User: The target is a winged helix-turn-helix transcriptional regulator from an unclassified Leucobacter: MNPTLLDRLLAISTLFKRNEHRSLKGTSLTAARIQAMQTLFHAGPSSQQALARAMGITPRSISSLIDGLVESGYAIRAADPHDRRAVLVTLTPMAHQEMRVRQLAHAEVSRELVRAIAPEDRAAFDRGLNAVFRKYDEIVRRG

The starting design is an antibody Fv: VH: QVQLVQSGAEVKKPGASVKVSCKASGYTLSTYYINWVRQAPGQGLEWMGLIRPNSGITNYAQKLQGRVTMTTDTSTSTAYMELRSLRSDDTAVYYCARSHPVINEIYWGQGTLVTVSS VL: DIQMTQSPSSLSASVGDRVTITCKASQNINDKLGWYQQKPGKAPKRLIYSADLLESGVPSRFSGSGSGTEFTLTISNLQPEDFATYYCQQYDLYPWTFGQGTKLEIK

Predicted starting complex, target first:
């Protein structure tokens, strides 16, 4: 039986998750904690409620994740200067540096993957990947 | 065909506020970003910030932090950028631009001229 | 912030010419670079993304190259509609930053 497109995408995703798991061994970081840190790295200071919405998780789950990041020195909670009752989660300088290192390593792996594609095929591959993403996003929104 | 249509030109005095709208038509995605970029006369392009409509998360340029607020109204597919405490060097054309964290696409509004003068 | 330095600031050329515009980033941005064309009174139009991928509908006489910190936009067989201002833009990190622009004028 030939694998479907979806089978192939899931297999690639599994390879990524395996590599991510290996890179987190011996650290206090989990995949969920990295996702929260990535959201903060790109968005800047954010409320826990906004982070929960961005990550698609419950308020209790985000609170537990942020507690772990604060305990490990990756995040702090501080008052929002524009809303005195709101609390913003902010990455520490150590966490920012960690995320930049991870971003650069991720970019290097990405360059290797792109180099595996013949130059003349890269634009068409990108268009195809975008089309698949748009269609699956539509399917998920209906469900 | 995604199309972004912005509100019309505005003339403001120093110290006032301006709120520019950006209405989207065409297909949507479950996630996307609305960026705001401005261009002073004869100058280059300056990113002001973004908003993620699905979460409400914003990221503002450091120099504008405290003066800018970006919001969305998903029921009307409209994004807003409000700049407060206007100064003469805020005179610019203000653009909205829709981007996506995964899909390599970008759509620009037509621009809104905001003139700040005494 | 990542600084983008673009050269030249202006350039005169004739229809049919080949022109080259360069852009230097203050740090490694991988391939996260776009090239924009802007005509007076119009919004910027992206021509190239990921350093070398053409947007749909952009003529093949436009090409991009480079990675890391140095990037090049080349326009071959220059056409009357190509006279405009060109900007490079990095989107590796927020804030997005743009080059100061290259005004391409008809000779």
């Amino acid at each position: 039986m030939n694998p479907t497109l979806l089978d192939r995408l899931l297999a690639i995703s599994t390879l990524f998750k395996r590599n991510e798991h290996r890179s987190l061994k011996g650290t206090s970081l989990t995949a969920a904690r990295i996702q929260a840190m990535q959201t903060l790295f790109h968005a800047g200071p954010s409320s826990q409620q906004a982070l929960a919405r961005a990550m698609g998780i419950t308020p209790r789950s985000i609170s537990s994740l942020i507690d772990g990041l604060v305990e490990s020195g990756y995040a702090i909670r501080a008052a929002d200067p524009h809303d005195r009752r709101a609390v913003l989660v902010t990455l520490t300088p150590m966490a920012h540096q960690e995320m930049r290192v991870r971003q650069l390593a991720h970019a290097e792996v990405s360059r290797e993957l792109v180099r595996a594609i013949a130059p003349e095929d890269r634009a068409a591959f990108d268009r195809g990947l975008n089309a698949v993403f748009r269609k699956y996003d539509e399917i998920v929104r209906r469900g | 065909q995604v199309q972004l249509v912005q509100s019309g030109a505005e003339v403001k005095k120093p110290g006032a506020s301006v709120k520019v709208s950006c209405k989207a038509s065409g297909y949507t995605l479950s996630t996307y970003y609305i960026n705001w970029v401005r261009q002073a006369p004869g100058q280059g392009l300056e990113w002001m910030g973004l908003i993620r409509p699905n979460s409400g998360i914003t990221n503002y340029a450091q120099k504008l932090q405290g003066r800018v607020t970006m919001t969305t109204d998903t029921s009307t597919s409209t994004a807003y950028m409000e700049l407060r405490s206007l100064r003469s060097d805020d005179t610019a054309v203000y653009y909205c631009a829709r981007s996506h964290p995964v899909i390599n696409e970008i759509y620009w509004g037509q621009g809104t001229l905001v003139t700040v003068s005494s | 912030d990542i600084q983008m330095t673009q050269s030249p600031s202006s350039l005169s050329a004739s229809v049919g010419d080949r022109v080259t515009i360069t852009c230097k980033a203050s740090q490694n941005i991988n391939d996260k670079l776009g090239w924009y064309q802007q005509k007076p009174g119009k919004a910027p139009k992206r021509l190239i993304y990921s350093a070398d991928l053409l947007e749909s509908g952009v003529p093949s006489r436009f090409s991009g190259s480079g990675s890391g910190t140095e990037f090049t936009l080349t326009i071959s067989n220059l056409q009357p509609e190509d006279f405009a201002t060109y900007y490079c833009q990095q989107y590796d990190l927020y804030p997005w930053t743009f080059g100061q622009g290259t005004k391409l004028e008809i000779k």

How does it sit?

Model: With each chain numbered sequentially, heavy-chain CDR-H1 meets target R134, D137 and R141, CDR-H2 lies against target A43, A50 and A54, and CDR-H3 covers target F133. The light chain reaches target F41, R100 and D126. All structures and binding outcomes here are predicted, not measured. Each design is compared with the reference, the best so far.

User: True or false: heavy-chain L29->F/light-chain D92->N would cost some binding.

Model: False; predicted binding is retained, and the reference stays. Heavy-chain L29 rests against target R134, whereas F29 finds no lasting partner. Light-chain position 92 trades a salt bridge with target R100 for a glancing touch on Q103. New heavy-chain contacts with target R141 and N130 may compensate.

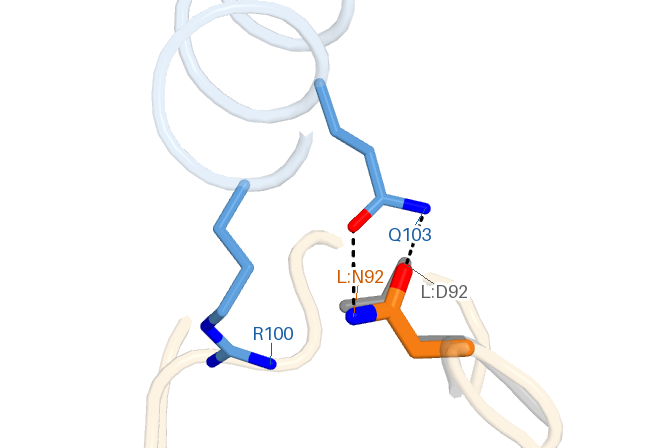
Light-chain D92->N beside target R100 and Q103, with the old side chain gray, the new orange and target residues blue. Dashes in these pictures mark polar contacts in a single prediction; the text goes by what most predictions agree on, which may be fewer bonds.

User: Is heavy-chain N54->E/V102->Y predicted to strengthen or weaken binding?

Model: Predicted to strengthen it, so this becomes the reference. Heavy-chain position 54 still grazes target R53, and 102 still lies against target F133. An aromatic ring may suit that phenylalanine better than valine does, but neither mutation can be credited alone.

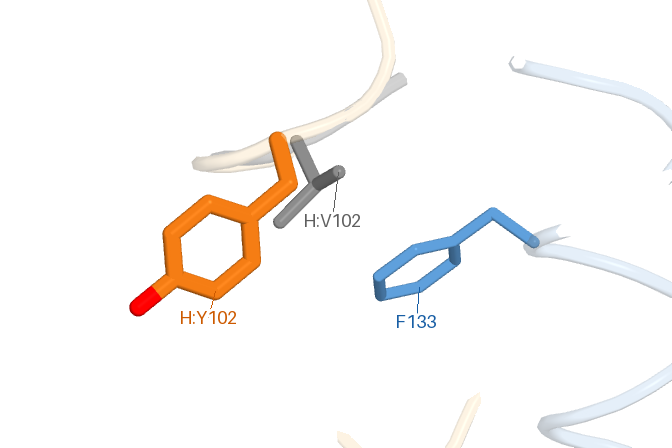
Heavy-chain V102->Y beside target F133.

User: Does light-chain L53->R hurt binding?

Model: No, modelled binding is essentially unchanged, and leucine stays. Arginine forms a salt bridge with target D126 but gives up leucine's packing against target R122, A123 and D126, apparently an even exchange.

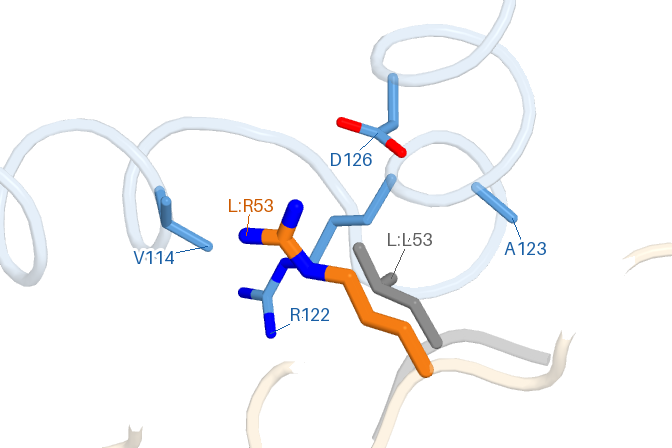
Light-chain L53->R beside target V114, R122, A123 and D126.

User: Judge light-chain D92->T: does binding drop?

Model: No, predicted binding climbs, and the mutation joins the reference. Threonine loses the salt bridge with target R100, keeps a backbone hydrogen bond to target Q103 and adds another hydrogen bond to that glutamine. Its hydroxyl probably supplies the advantage, since asparagine in the earlier double mutant only brushes Q103.

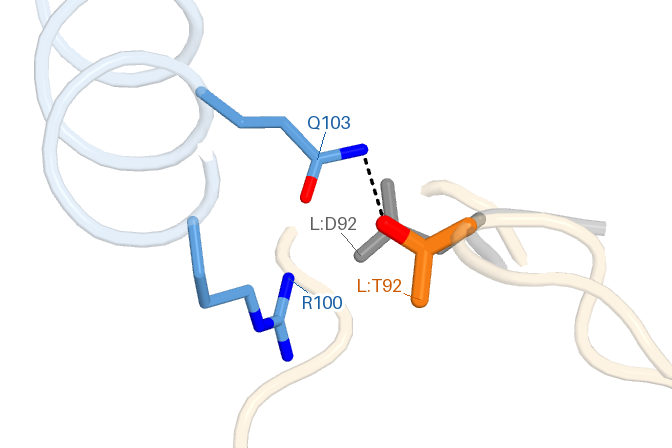
Light-chain D92->T beside target R100 and Q103.

User: Assuming heavy-chain T31->S/light-chain D31->E were built, would it beat the reference?

Model: Probably not; it is predicted to fall far short. Neither original residue holds the target steadily, and of the replacements only light-chain E31 skims it, at R111. Elsewhere, light-chain Q27, N28 and T92 lose contacts with target R100, L104 and Q103 respectively, suggesting an indirect disturbance.

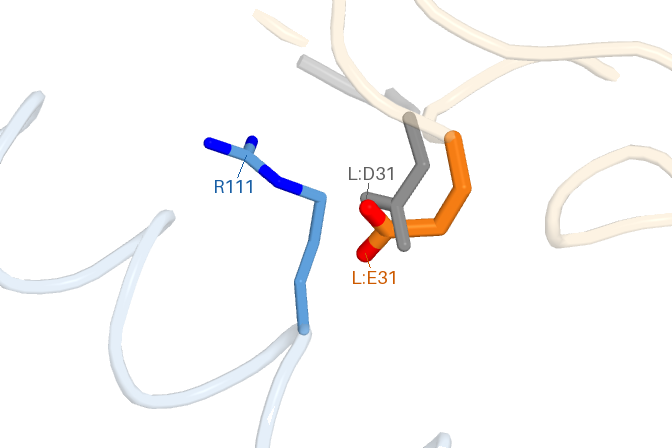
Light-chain D31->E beside target R111.

User: True or false: heavy-chain S30->T/light-chain D31->E would cost some binding.

Model: True, and the computed loss is large. Heavy-chain T30 keeps serine's hydrogen bonds to target D137 but no longer leans on target R141, which also loses its bond to the heavy-chain T28 backbone. Light-chain position 31 has no stable partner before or after. The pair alone cannot show which mutation matters.

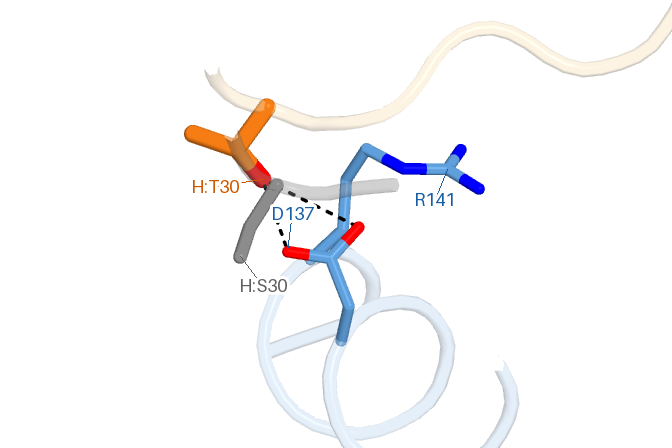
Heavy-chain S30->T beside target D137 and R141.

User: Is heavy-chain S30->T alone predicted to strengthen or weaken binding?

Model: Neither; predicted binding stays about the same, and serine remains. The bonds to target D137 persist, as befits another hydroxyl side chain, while packing against target R141 goes. This implicates light-chain D31->E, or the combination, in the previous loss.

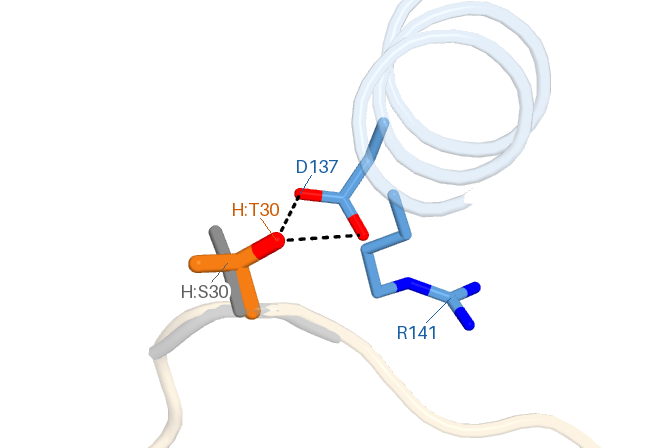
Heavy-chain S30->T with target D137 and R141.

User: Does heavy-chain L29->F/T31->S hurt binding?

Model: No, expected binding is essentially unchanged, so the reference stands. Heavy-chain F29 abandons leucine's packing against target R134 and D137, and its neighbours Y27, T28 and S30 each lose a contact. However, heavy-chain S31 gains hydrogen bonds to target D137 and R141, and heavy-chain E54 pairs with that arginine. The loop seems to find an equivalent arrangement.

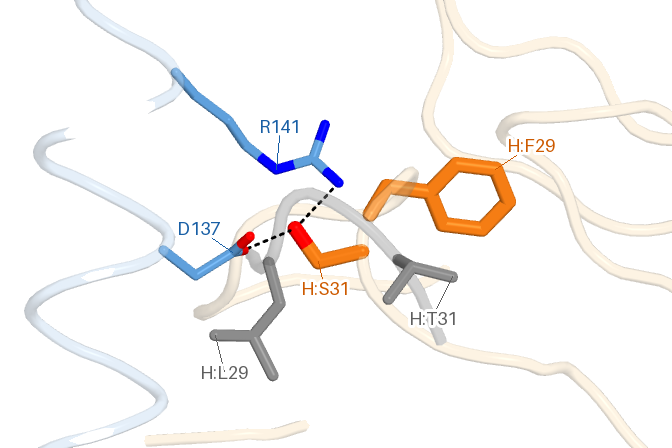
Heavy-chain L29->F/T31->S beside target D137 and R141, with the old binder laid onto the new pose.

User: Judge light-chain D31->E alone: does binding drop?

Model: Yes, predicted binding drops. Glutamate grazes target R111 where aspartate has no steady partner, but light-chain T92 loses a hydrogen bond to target Q103, and packing against target R100 and H82 goes too. The charge is unchanged, so the extra length may unsettle the interface, though the contacts don't show how.

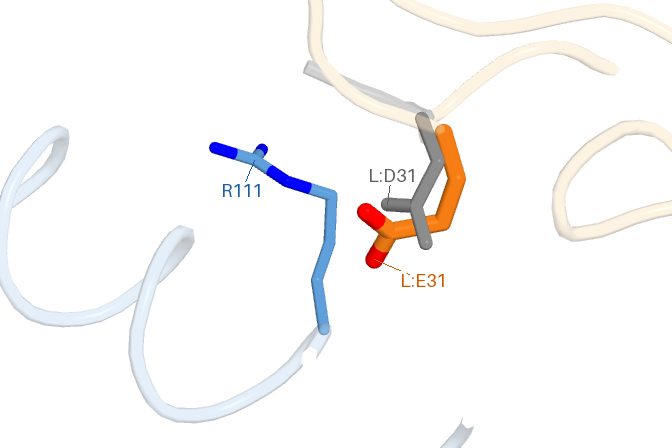
Light-chain D31->E with target R111.

User: Assuming heavy-chain E54->D/N59->W were built, would it beat the reference?

Model: Probably not; its modelled binding falls short. Heavy-chain position 54 skims target R53 either way. Tryptophan spreads across target H42, A43 and G44 but forfeits asparagine's hydrogen bond to the A43 backbone. Bulk may be a poor substitute for that bond, although the two mutations are not separated.

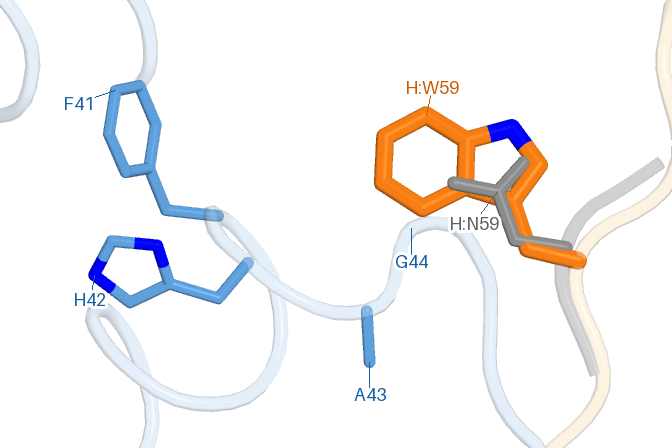
Heavy-chain N59->W beside target F41, H42, A43 and G44.

User: True or false: heavy-chain N104->G would cost some binding.

Model: True, the prediction is a loss. Asparagine hydrogen-bonds to target D126, while glycine merely brushes target N130. The missing amide, and perhaps a looser loop, apparently outweigh a new bond from light-chain N30 to the target A107 backbone.

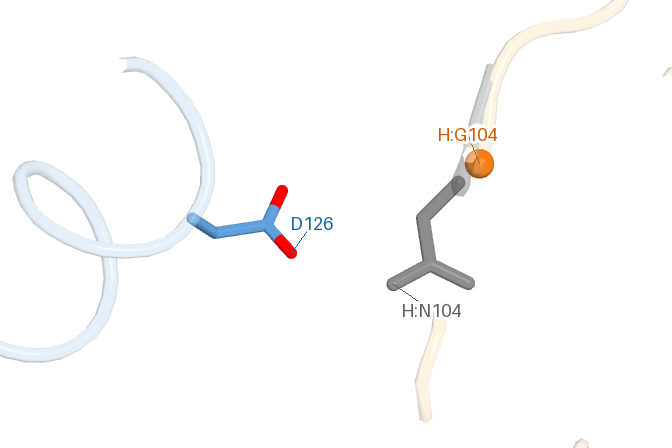
Heavy-chain N104->G beside target D126.

User: Is light-chain S56->D/L93->D predicted to strengthen or weaken binding?

Model: Predicted to weaken it greatly. Light-chain position 56 scarcely reaches target R127 in either form. Light-chain D93 gains a salt bridge with target R100 but loses leucine's packing against target F41 and R100, and heavy-chain Q65 leaves target H82. A charge beside phenylalanine is plausibly costly, though either mutation could contribute.

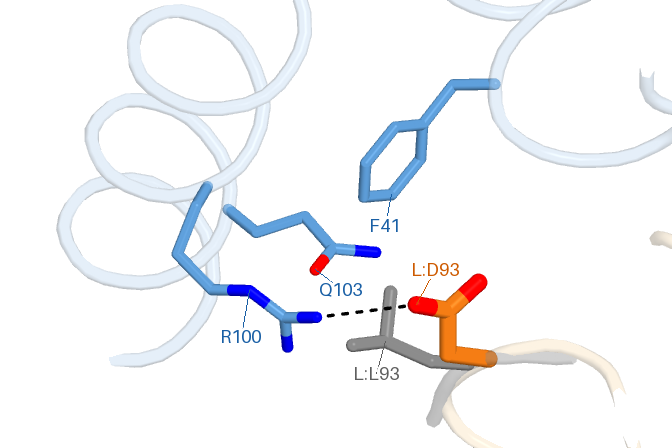
Light-chain L93->D beside target F41, R100 and Q103.

User: Does heavy-chain R52->N hurt binding?

Model: No, computed binding is essentially unchanged, and arginine stays. It only grazes target T39 and A54, so there seems little to lose when asparagine finds no partner. Target R134 and R141 meanwhile exchange some heavy-chain contacts for others.

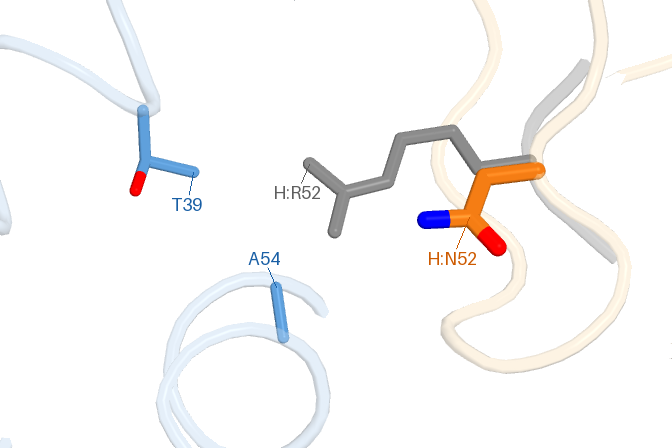
Heavy-chain R52->N beside target T39 and A54.

User: Judge heavy-chain Y33->Q: does binding drop?

Model: No, predicted binding holds steady, and the reference is kept. Glutamine loses tyrosine's faint touch on target H42, while heavy-chain I103 settles against target R134. The ring appears to contribute little.

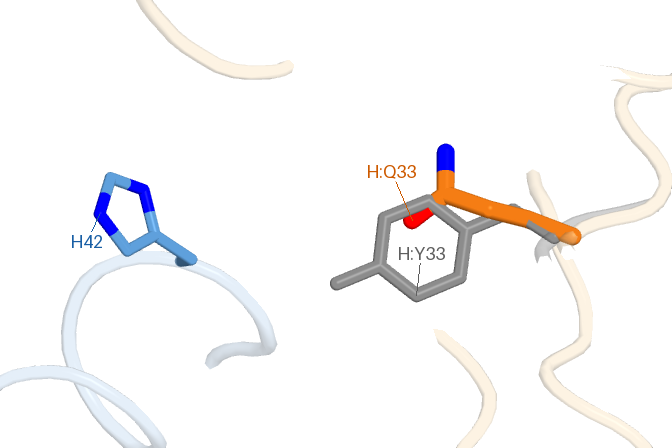
Heavy-chain Y33->Q beside target H42.

User: Which design is best overall?

Model: The one carrying heavy-chain N54->E/V102->Y and light-chain D92->T: VH: QVQLVQSGAEVKKPGASVKVSCKASGYTLSTYYINWVRQAPGQGLEWMGLIRPESGITNYAQKLQGRVTMTTDTSTSTAYMELRSLRSDDTAVYYCARSHPYINEIYWGQGTLVTVSS VL: DIQMTQSPSSLSASVGDRVTITCKASQNINDKLGWYQQKPGKAPKRLIYSADLLESGVPSRFSGSGSGTEFTLTISNLQPEDFATYYCQQYTLYPWTFGQGTKLEIK

It is predicted to bind far better than the start, with moderate confidence in the modelled interface.

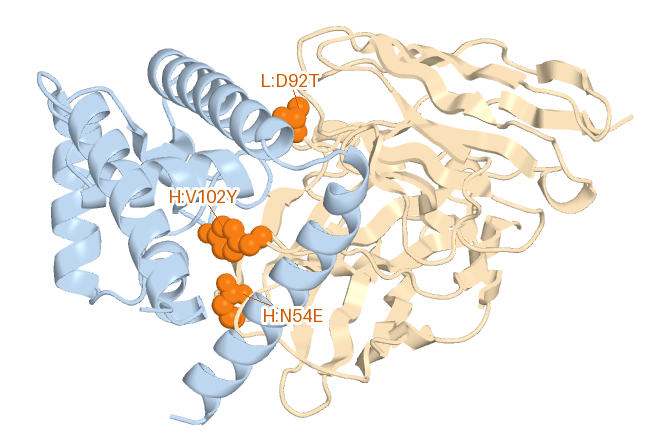
The final complex, with the target pale blue, the binder pale orange and side chains differing from the start as orange spheres.

User: What does this target want from a binder?

Model: The predictions favor packing around target F133 from heavy-chain H100, Y102 and I103, with the tyrosine supported only alongside heavy-chain E54. They also favor compact hydrogen-bonding side chains: light-chain T92 for target Q103, heavy-chain N104 for target D126, serine or threonine at heavy-chain 30 for target D137, and probably heavy-chain N59 for the target A43 backbone. Light-chain 93 seems best kept hydrophobic against target F41.

They argue against lengthening light-chain D31 to glutamate or reducing heavy-chain N104 to glycine and, less certainly, against tryptophan at heavy-chain 59 or aspartate at light-chain 93. Trading packing for a salt bridge brings no predicted gain in these designs.